Researcher: How does the starting minibinder sit on its target, a probable zinc-binding domain-containing protein from Chryseobacterium?

Target: MRKQKEKYVKCPCCSIEKPRTEITVCLSILGKIIVKHYEMSASDAYEMLIDSNYIWACDDCLNRKKAIVAFPTFQNNELDSYLAYYDTDVTCRTCGTKFTFTKEEKKLWYETLKFRMESMPVNCLPCRKQVRLLKAQNNTLSEILKKDAHEISIEELKTLVDIYTQWDKQEKATYYERLITKKLKSL

Starting design: MSSYAFDLSDPEDRRKVLEFLADILEDIDSGGFDFVGADDSEFKEAKSRIAKFASELEVELSKESKQ

The predicted pose of the binder on its target:
């Protein structure tokens, strides 16, 4: 341990202050980036890491698998990039519930889907599923309502009643219930 | 030479990956996908990458089933 001549930086994954001798994996990755793309020496990686927006984790976090190694060559970033992925909590923009954007999901997000470094999910899965449901209901309703009223089947009318009831649109739900009764009477 | 965080030969890891990608695809298709820093061209590219991933996985699984 060489405290007297080295700066310590807080590891963003574990929040523990670390000397550069405990950041060897991410500094090696960054060293390769700066040599290849910035005409710099690999020895400049530490200064660049502390002065830039690279996302990293200390060697202990990587060894304990609290973080996983990132591969910047698979990412959609040109300057700053992820050197490691670790779990982060996100507050759902819709319901305020906290959910986790996991290190495994981040690797898929940034390396497979190649979303940019600043992108992240903003809604929890339940809220995202609710948006999907509303979109599907709107599409179904739109397709049914394109038809002339006499062409709408009893089954389709029941679907309209269910949708409007769920949306708390009771006047419309009642209107279509009456149309069902009318069709049944004309059999 | 894809680099994955999951072991795709393990059915449980394979299911988790496919469910995550399917959830993202459903979000994009519904128009309700909301996150910081993305635009419509990135959504189109992400759909293409999901399709490519699924196609490559199906090919690999077909090789395994030839036993």
């Amino acid at each position: 341990m060489r405290k007297q001549k080295e700066k310590y930086v807080k590891c963003p994954c574990c929040s523990i202050e670390k000397p550069r001798t405990e950041i060897t994996v991410c500094l090696s990755i960054l060293g390769k980036i700066i040599v290849k793309h910035y005409e710099m020496s690999a020895s400049d990686a530490y200064e660049m890491l502390i002065d830039s927006n690279y996302i990293w984790a200390c060697d202990d976090c990587l060894n304990r698998k609290k973080a996983i190694v990132a591969f910047p060559t698979f990412q959609n970033n040109e300057l700053d990039s992820y050197l490691a992925y670790y779990d982060t909590d996100v507050t759902c923009r819709t319901c305020g519930t906290k959910f986790t954007f996991t290190k495994e999901e981040k690797k898929l997000w940034y390396e497979t889907l190649k979303f940019r470094m600043e992108s992240m999910p903003v809604n929890c899965l339940p809220c995202r599923k609710q948006v999907r449901l509303l979109k599907a209901q709107n599409n179904t309703l739109s397709e049914i309502l394109k038809k002339d009223a006499h062409e709408i089947s009893i089954e389709e009318l029941k679907t309209l009643v269910d949708i409007y009831t769920q949306w708390d649109k009771q006047e419309k739900a009642t209107y279509y219930e009456r149309l069902i009764t009318k069709k049944l009477k004309s059999l | 030479m894809s680099s994955y965080a999951f072991d795709l030969s393990d059915p449980e890891d394979r299911r988790k990956v496919l469910e995550f990608l399917a959830d993202i695809l459903e979000d994009i298709d519904s128009g309700g996908f909301d996150f910081v820093g993305a635009d419509d061209s990135e959504f189109k590219e992400a759909k293409s990458r999901i399709a490519k991933f699924a196609s490559e996985l199906e090919v690999e699984l077909s090789k395994e089933s030839k036993q």

Modeller: The structures and outcomes here are all computed, and none rests on a binding measurement. The binder uses two helices and the loop between them. On its first helix, Phe20, Leu21 and Ile24 cover a greasy target patch made of Leu108, Trp109 and Leu113, while Asp23 and Asp27 face the target's Arg128 and Arg132. The loop runs beside target residues 116 to 122, and the second helix lies over Leu113 to Arg116.

Researcher: What does replacing the binder's Tyr4 with Asn do?

Modeller: It is predicted to improve binding. Neither side chain holds a steady target contact from this N-terminal loop, and the binder's Asp23 stops leaning on the target's Arg132, so the contacts don't explain the gain. This variant becomes the current lead.

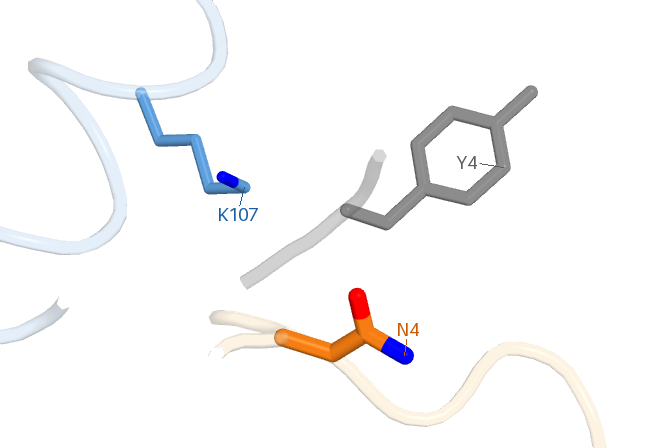
Tyr4 to Asn near the target's Lys107, with the old side chain gray, the new one orange and target residues blue. These views use one predicted model apiece and draw its polar contacts as dashes; the text counts only contacts that most of the models share.

Researcher: What about Asp27 to Val with Phe43 to Leu?

Modeller: That variant is predicted to bind far worse. Asp27, on the first helix, forms salt bridges with the target's Arg128 and Arg132, whereas uncharged valine just rests against Arg128 and Val131. On the second helix, Leu43 loses phenylalanine's contact with the target's Phe115. Either loss could be responsible.

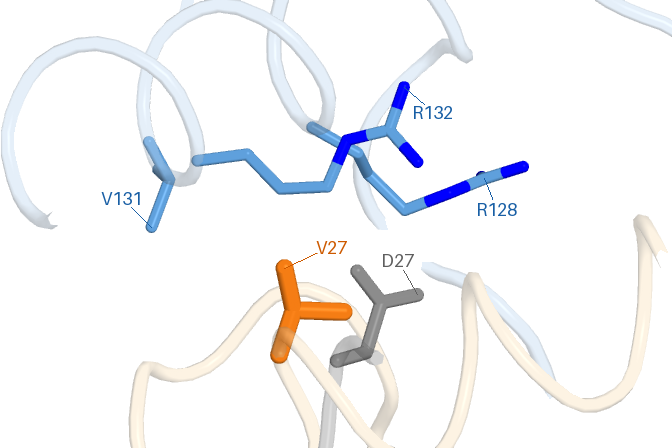
Asp27 to Val beside the target's Arg128, Val131 and Arg132.

Researcher: And Ser3 to Ala with Ala46 to Asp?

Modeller: Predicted binding is about the same. Position 3 only grazes the target either way. On the second helix, Asp46 exchanges alanine's contact with the target's Phe115 for a salt bridge with Arg116. The pose shifts, and the binder's Asp34 switches partner from Arg93 to Lys135. Gains and losses may cancel, and the lead is unchanged.

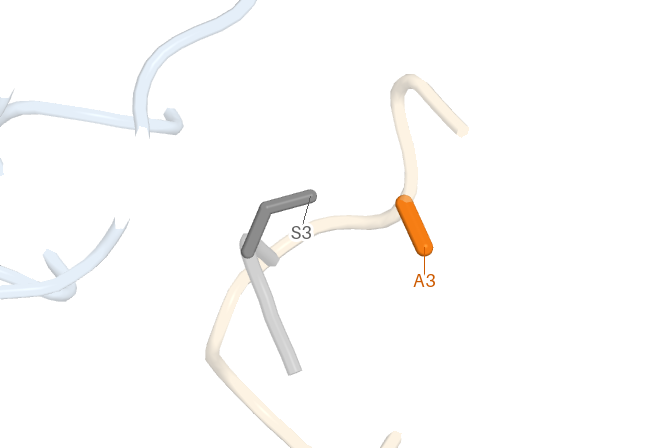
Ser3 to Ala, with no target residue close enough to draw.

Researcher: How does Asp27 to Gln with Glu42 to Arg fare?

Modeller: The pair is predicted to impair binding severely. Gln27 hydrogen-bonds to the backbone of the target's Arg128 but gives up both salt bridges. On the second helix, Glu42 pairs with the target's Arg116; Arg42 reaches Asn76 and Glu78 instead, while placing its positive charge near Arg116. Both replacements plausibly suit this arginine-rich surface poorly, though their effects can't be separated.

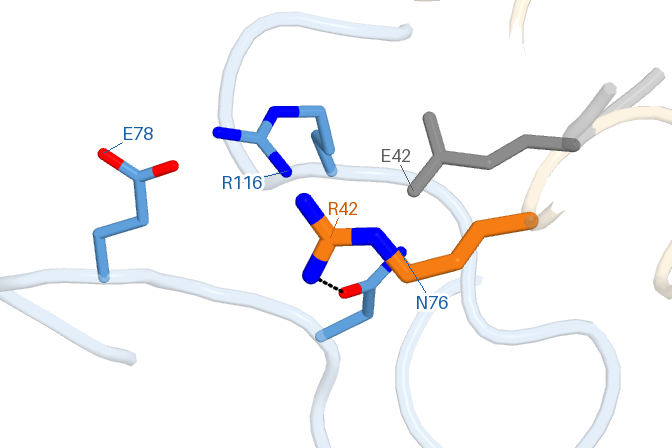
Glu42 to Arg with the target's Asn76, Glu78 and Arg116.

Researcher: What comes of Asp34 to Ile with Val36 to Pro?

Modeller: This variant is predicted to bind better. In the connecting loop, Ile34 gives up aspartate's salt bridge to the target's Arg93, lies against Met120 and Val122, and forms a backbone hydrogen bond with Met120. Pro36 touches Glu118, losing valine's contact with Val122 and its backbone bonds to Ser119 and Met120. The binder's Gly31 gains a bond to Asn123, and Ile28 meets Phe115. A greasier, stiffer loop may fit this stretch better, but neither replacement can be credited alone. Both join Asn4 in the current lead.

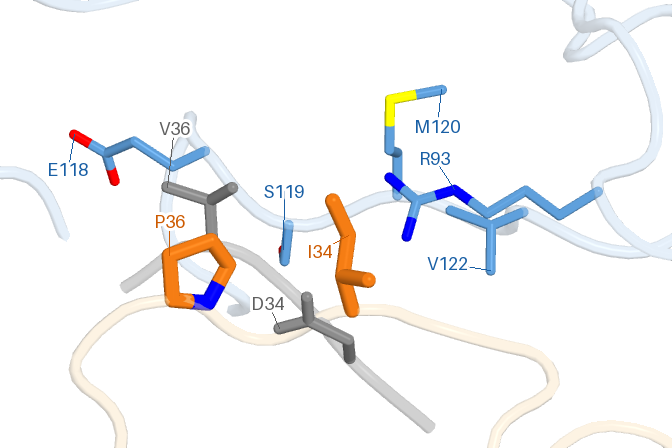
Asp34 to Ile and Val36 to Pro with the target's Arg93, Glu118, Ser119, Met120 and Val122.

Researcher: What happens with Lys16 to Ala and Arg49 to Phe?

Modeller: Binding is predicted to be far worse, and the complex has no reliable placement from which to read new contacts. In the lead, Lys16 on the first helix makes no steady target contact. Arg49, on the second, hydrogen-bonds to the backbone of the target's Leu113 and touches Lys114. Phenylalanine's ring cannot donate that bond, which is one possible cause.

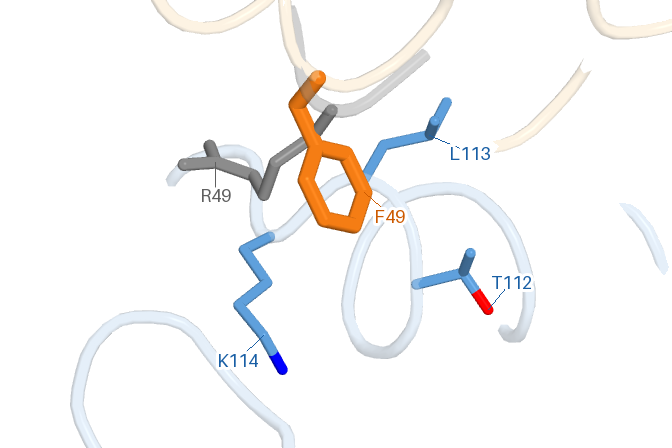
Arg49 to Phe near the target's Thr112, Leu113 and Lys114.

Researcher: And Ala5 to Gly with Ser30 to Asn?

Modeller: They leave predicted binding essentially unchanged. Gly5 loosens alanine's contact with the target's Lys107. In the connecting loop, where serine only brushes the target's Val131 and Lys135, the longer Asn30 settles against both and hydrogen-bonds to Lys135. The effects may offset each other, and neither replacement is kept.

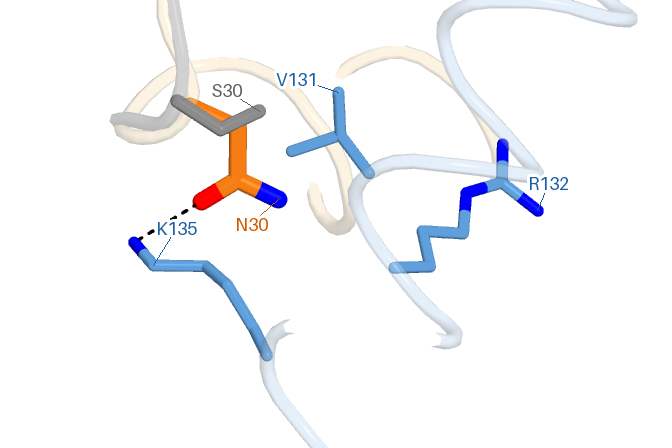
Ser30 to Asn beside the target's Val131, Arg132 and Lys135.

Researcher: How about Ile24 to Val with Glu26 to Phe, both on the first helix?

Modeller: Together they are predicted to impair binding greatly. Val24 retains the contact with the target's Trp109 and adds Phe115, while Phe26 lies against Arg132 as glutamate does. The binder's Asp23 and Phe33 lose touch with Leu125 and Met120, respectively. This variant alone can't show which replacement matters.

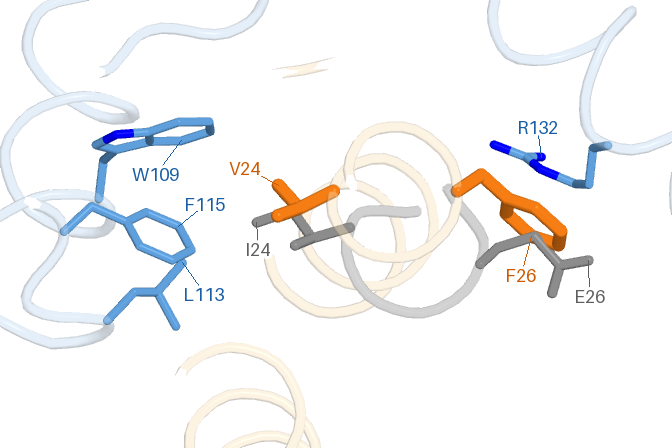
Ile24 to Val and Glu26 to Phe with the target's Trp109, Leu113, Phe115 and Arg132.

Researcher: What do Met1 to Ser and Glu58 to Gln do?

Modeller: The variant is predicted to bind worse. Neither the N-terminal residue nor position 58 on the second helix contacts the target steadily, before or after. Elsewhere some contacts form and others break, including the bond from the binder's Gly31 to Asn123, but they offer no clear explanation.

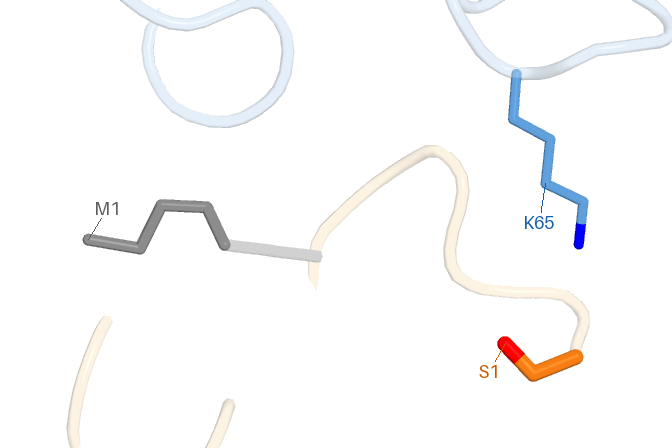
Met1 to Ser near the target's Lys65.

Researcher: And Ala22 to Glu with Glu26 to Phe?

Modeller: Much worse binding is predicted. Position 22, on the first helix, stays clear of the target with either side chain, and Phe26 still touches the target's Arg132. The binder's loop loses its backbone bonds to Asn123. Suspicion falls on Phe26, which two poorly faring variants now share.

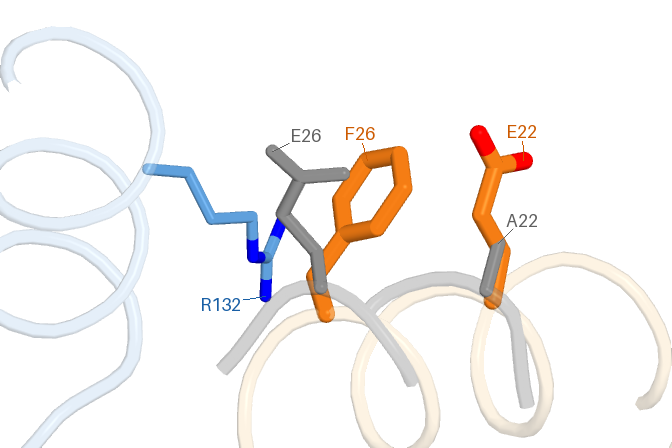
Glu26 to Phe and Ala22 to Glu with the target's Arg132.

Researcher: What does Glu26 to Phe do by itself?

Modeller: Alone, it is predicted to impair binding sharply, enough to account for both pairs containing it. The ring touches the target's Lys135 as well as Arg132, so lost contact isn't the explanation. Glu26 forms no salt bridge, but its negative charge probably suits these positive neighbours better than a bulky, neutral ring does.

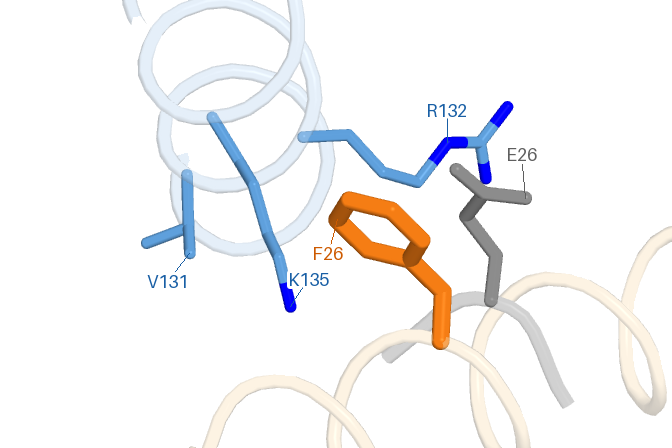
Glu26 to Phe beside the target's Val131, Arg132 and Lys135.

Researcher: And Ile24 to Val by itself?

Modeller: It makes little difference to predicted binding. Valine is one carbon smaller but still branched and hydrophobic, and it keeps the contact with the target's Trp109. That points further to Phe26 as the cause when the two are combined. The lead retains Ile24.

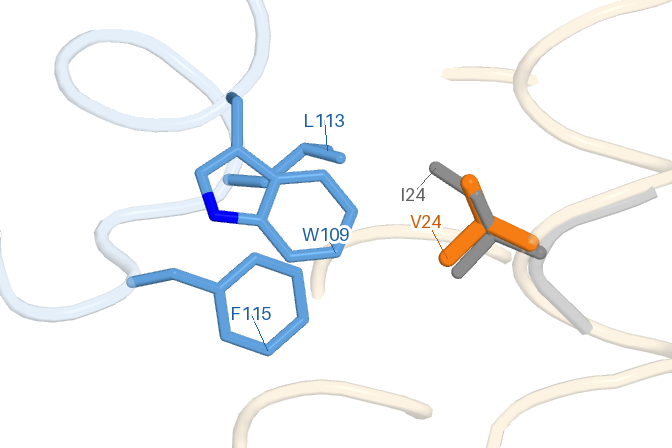
Ile24 to Val with the target's Trp109, Leu113 and Phe115.

Researcher: What about Phe20 to Arg with Gly37 to Asp?

Modeller: This variant is predicted to bind much worse. Phe20 spreads across the target's Glu105, Leu108 and Trp109, whereas Arg20 only forms a salt bridge with Glu105. In the loop, Asp37 turns glycine's faint contact with the target's Arg116 into a backbone hydrogen bond. Uncovering the greasy patch seems the likelier cause, though the pairing leaves that open.

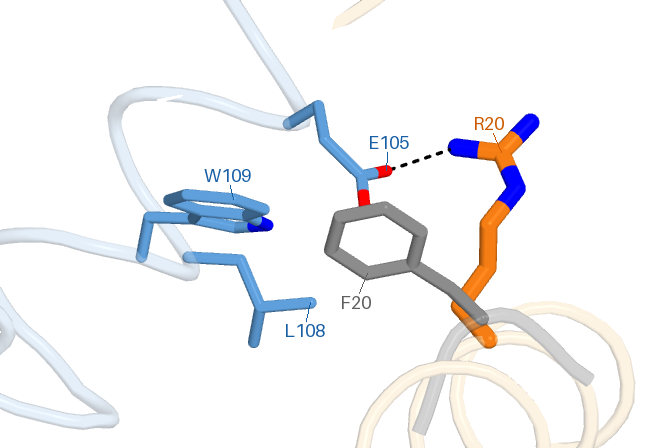
Phe20 to Arg with the target's Glu105, Leu108 and Trp109.

Researcher: How do Asp27 to Glu and Ile28 to Thr fare?

Modeller: They are predicted to impair binding heavily. Glu27 keeps the charge and the salt bridge with the target's Arg132 but loses Arg128, perhaps because of its extra length. Next door, the smaller, polar Thr28 leaves the target's Phe115 and just skims Lys135. Every replacement of Asp27 breaks its Arg128 bridge, but each comes with another change.

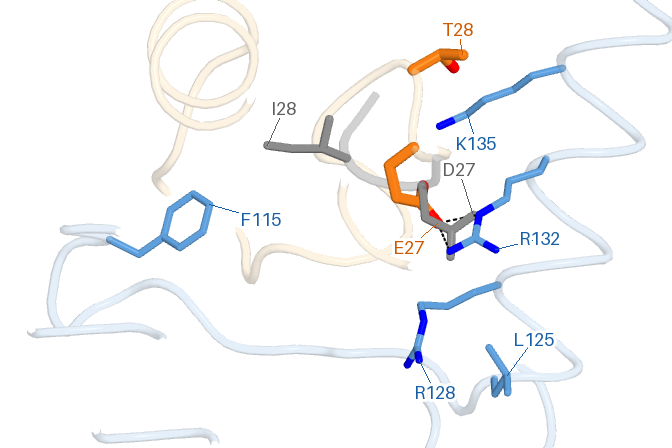
Asp27 to Glu and Ile28 to Thr with the target's Phe115, Leu125, Arg128, Arg132 and Lys135.

Researcher: And Phe35 to Trp with Arg49 to Val?

Modeller: The pair is predicted to bind far worse. In the loop, the larger Trp35 keeps the target's Phe115 and Ser119 but trades Trp109 for Arg116, and the binder's Gly31 and Gly32 lose backbone bonds to the target. Val49 touches Leu113 without arginine's hydrogen bond. That bond may matter, since Phe49 can't form it either, but a displaced loop could also contribute.

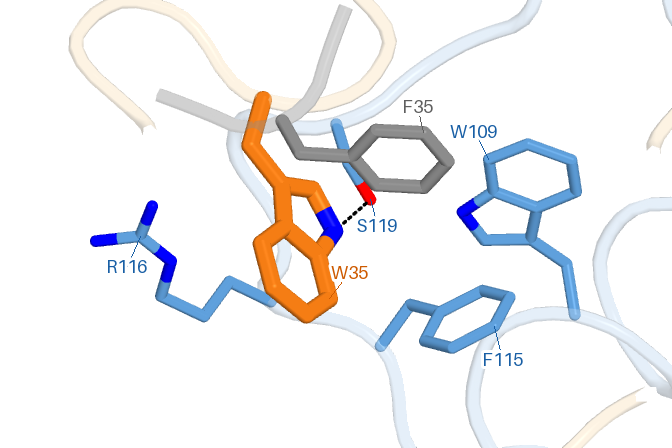
Phe35 to Trp with the target's Trp109, Phe115, Arg116 and Ser119.

Researcher: What does Phe20 to Ile do?

Modeller: It is predicted to impair binding greatly. Isoleucine keeps the target's Leu108 but loses Glu105 and Trp109. Since it is hydrophobic too, greasiness alone seems insufficient. The broad, flat ring probably provides coverage that neither isoleucine nor arginine supplies.

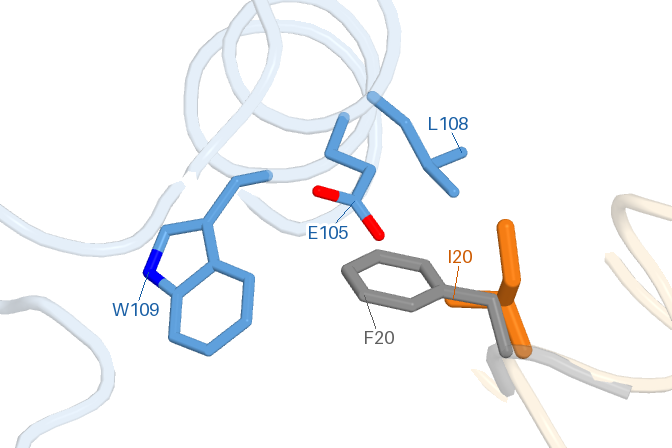
Phe20 to Ile with the target's Glu105, Leu108 and Trp109.

Researcher: Which design comes out best overall?

Modeller: The one carrying Tyr4 to Asn, Asp34 to Ile and Val36 to Pro. It is predicted to bind better than the start, with a confidently modelled interface in which Asn4 now touches the target's Lys65.

Final design: MSSNAFDLSDPEDRRKVLEFLADILEDIDSGGFIFPGADDSEFKEAKSRIAKFASELEVELSKESKQ

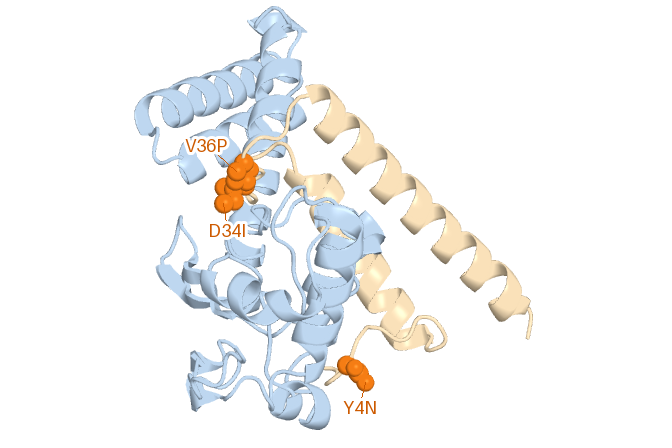
The final complex, with the target pale blue, the binder pale orange and side chains that differ from the start as orange spheres.

Researcher: So what does this target want from a binder?

Modeller: The predictions favor hydrophobic cover for the target's Leu108, Trp109, Leu113 and Phe115, bordered by acidic groups facing its arginines. The clearest preferences, from single replacements, are for phenylalanine over isoleucine at binder position 20 and glutamate over phenylalanine at 26. Position 24 accepts isoleucine or valine.

Paired replacements suggest, less firmly, keeping Asp27 against the target's Arg128 and Arg132, Glu42 against Arg116, Ile28 and Phe35 against Phe115, and Arg49 bonded to the Leu113 backbone. In the loop, the predictions favor Ile34 and Pro36 together, running along target residues 118 to 122. They argue against losing the ring at 20, removing negative charge near the target's arginines, and counting on a new salt bridge to make up for lost hydrophobic contact.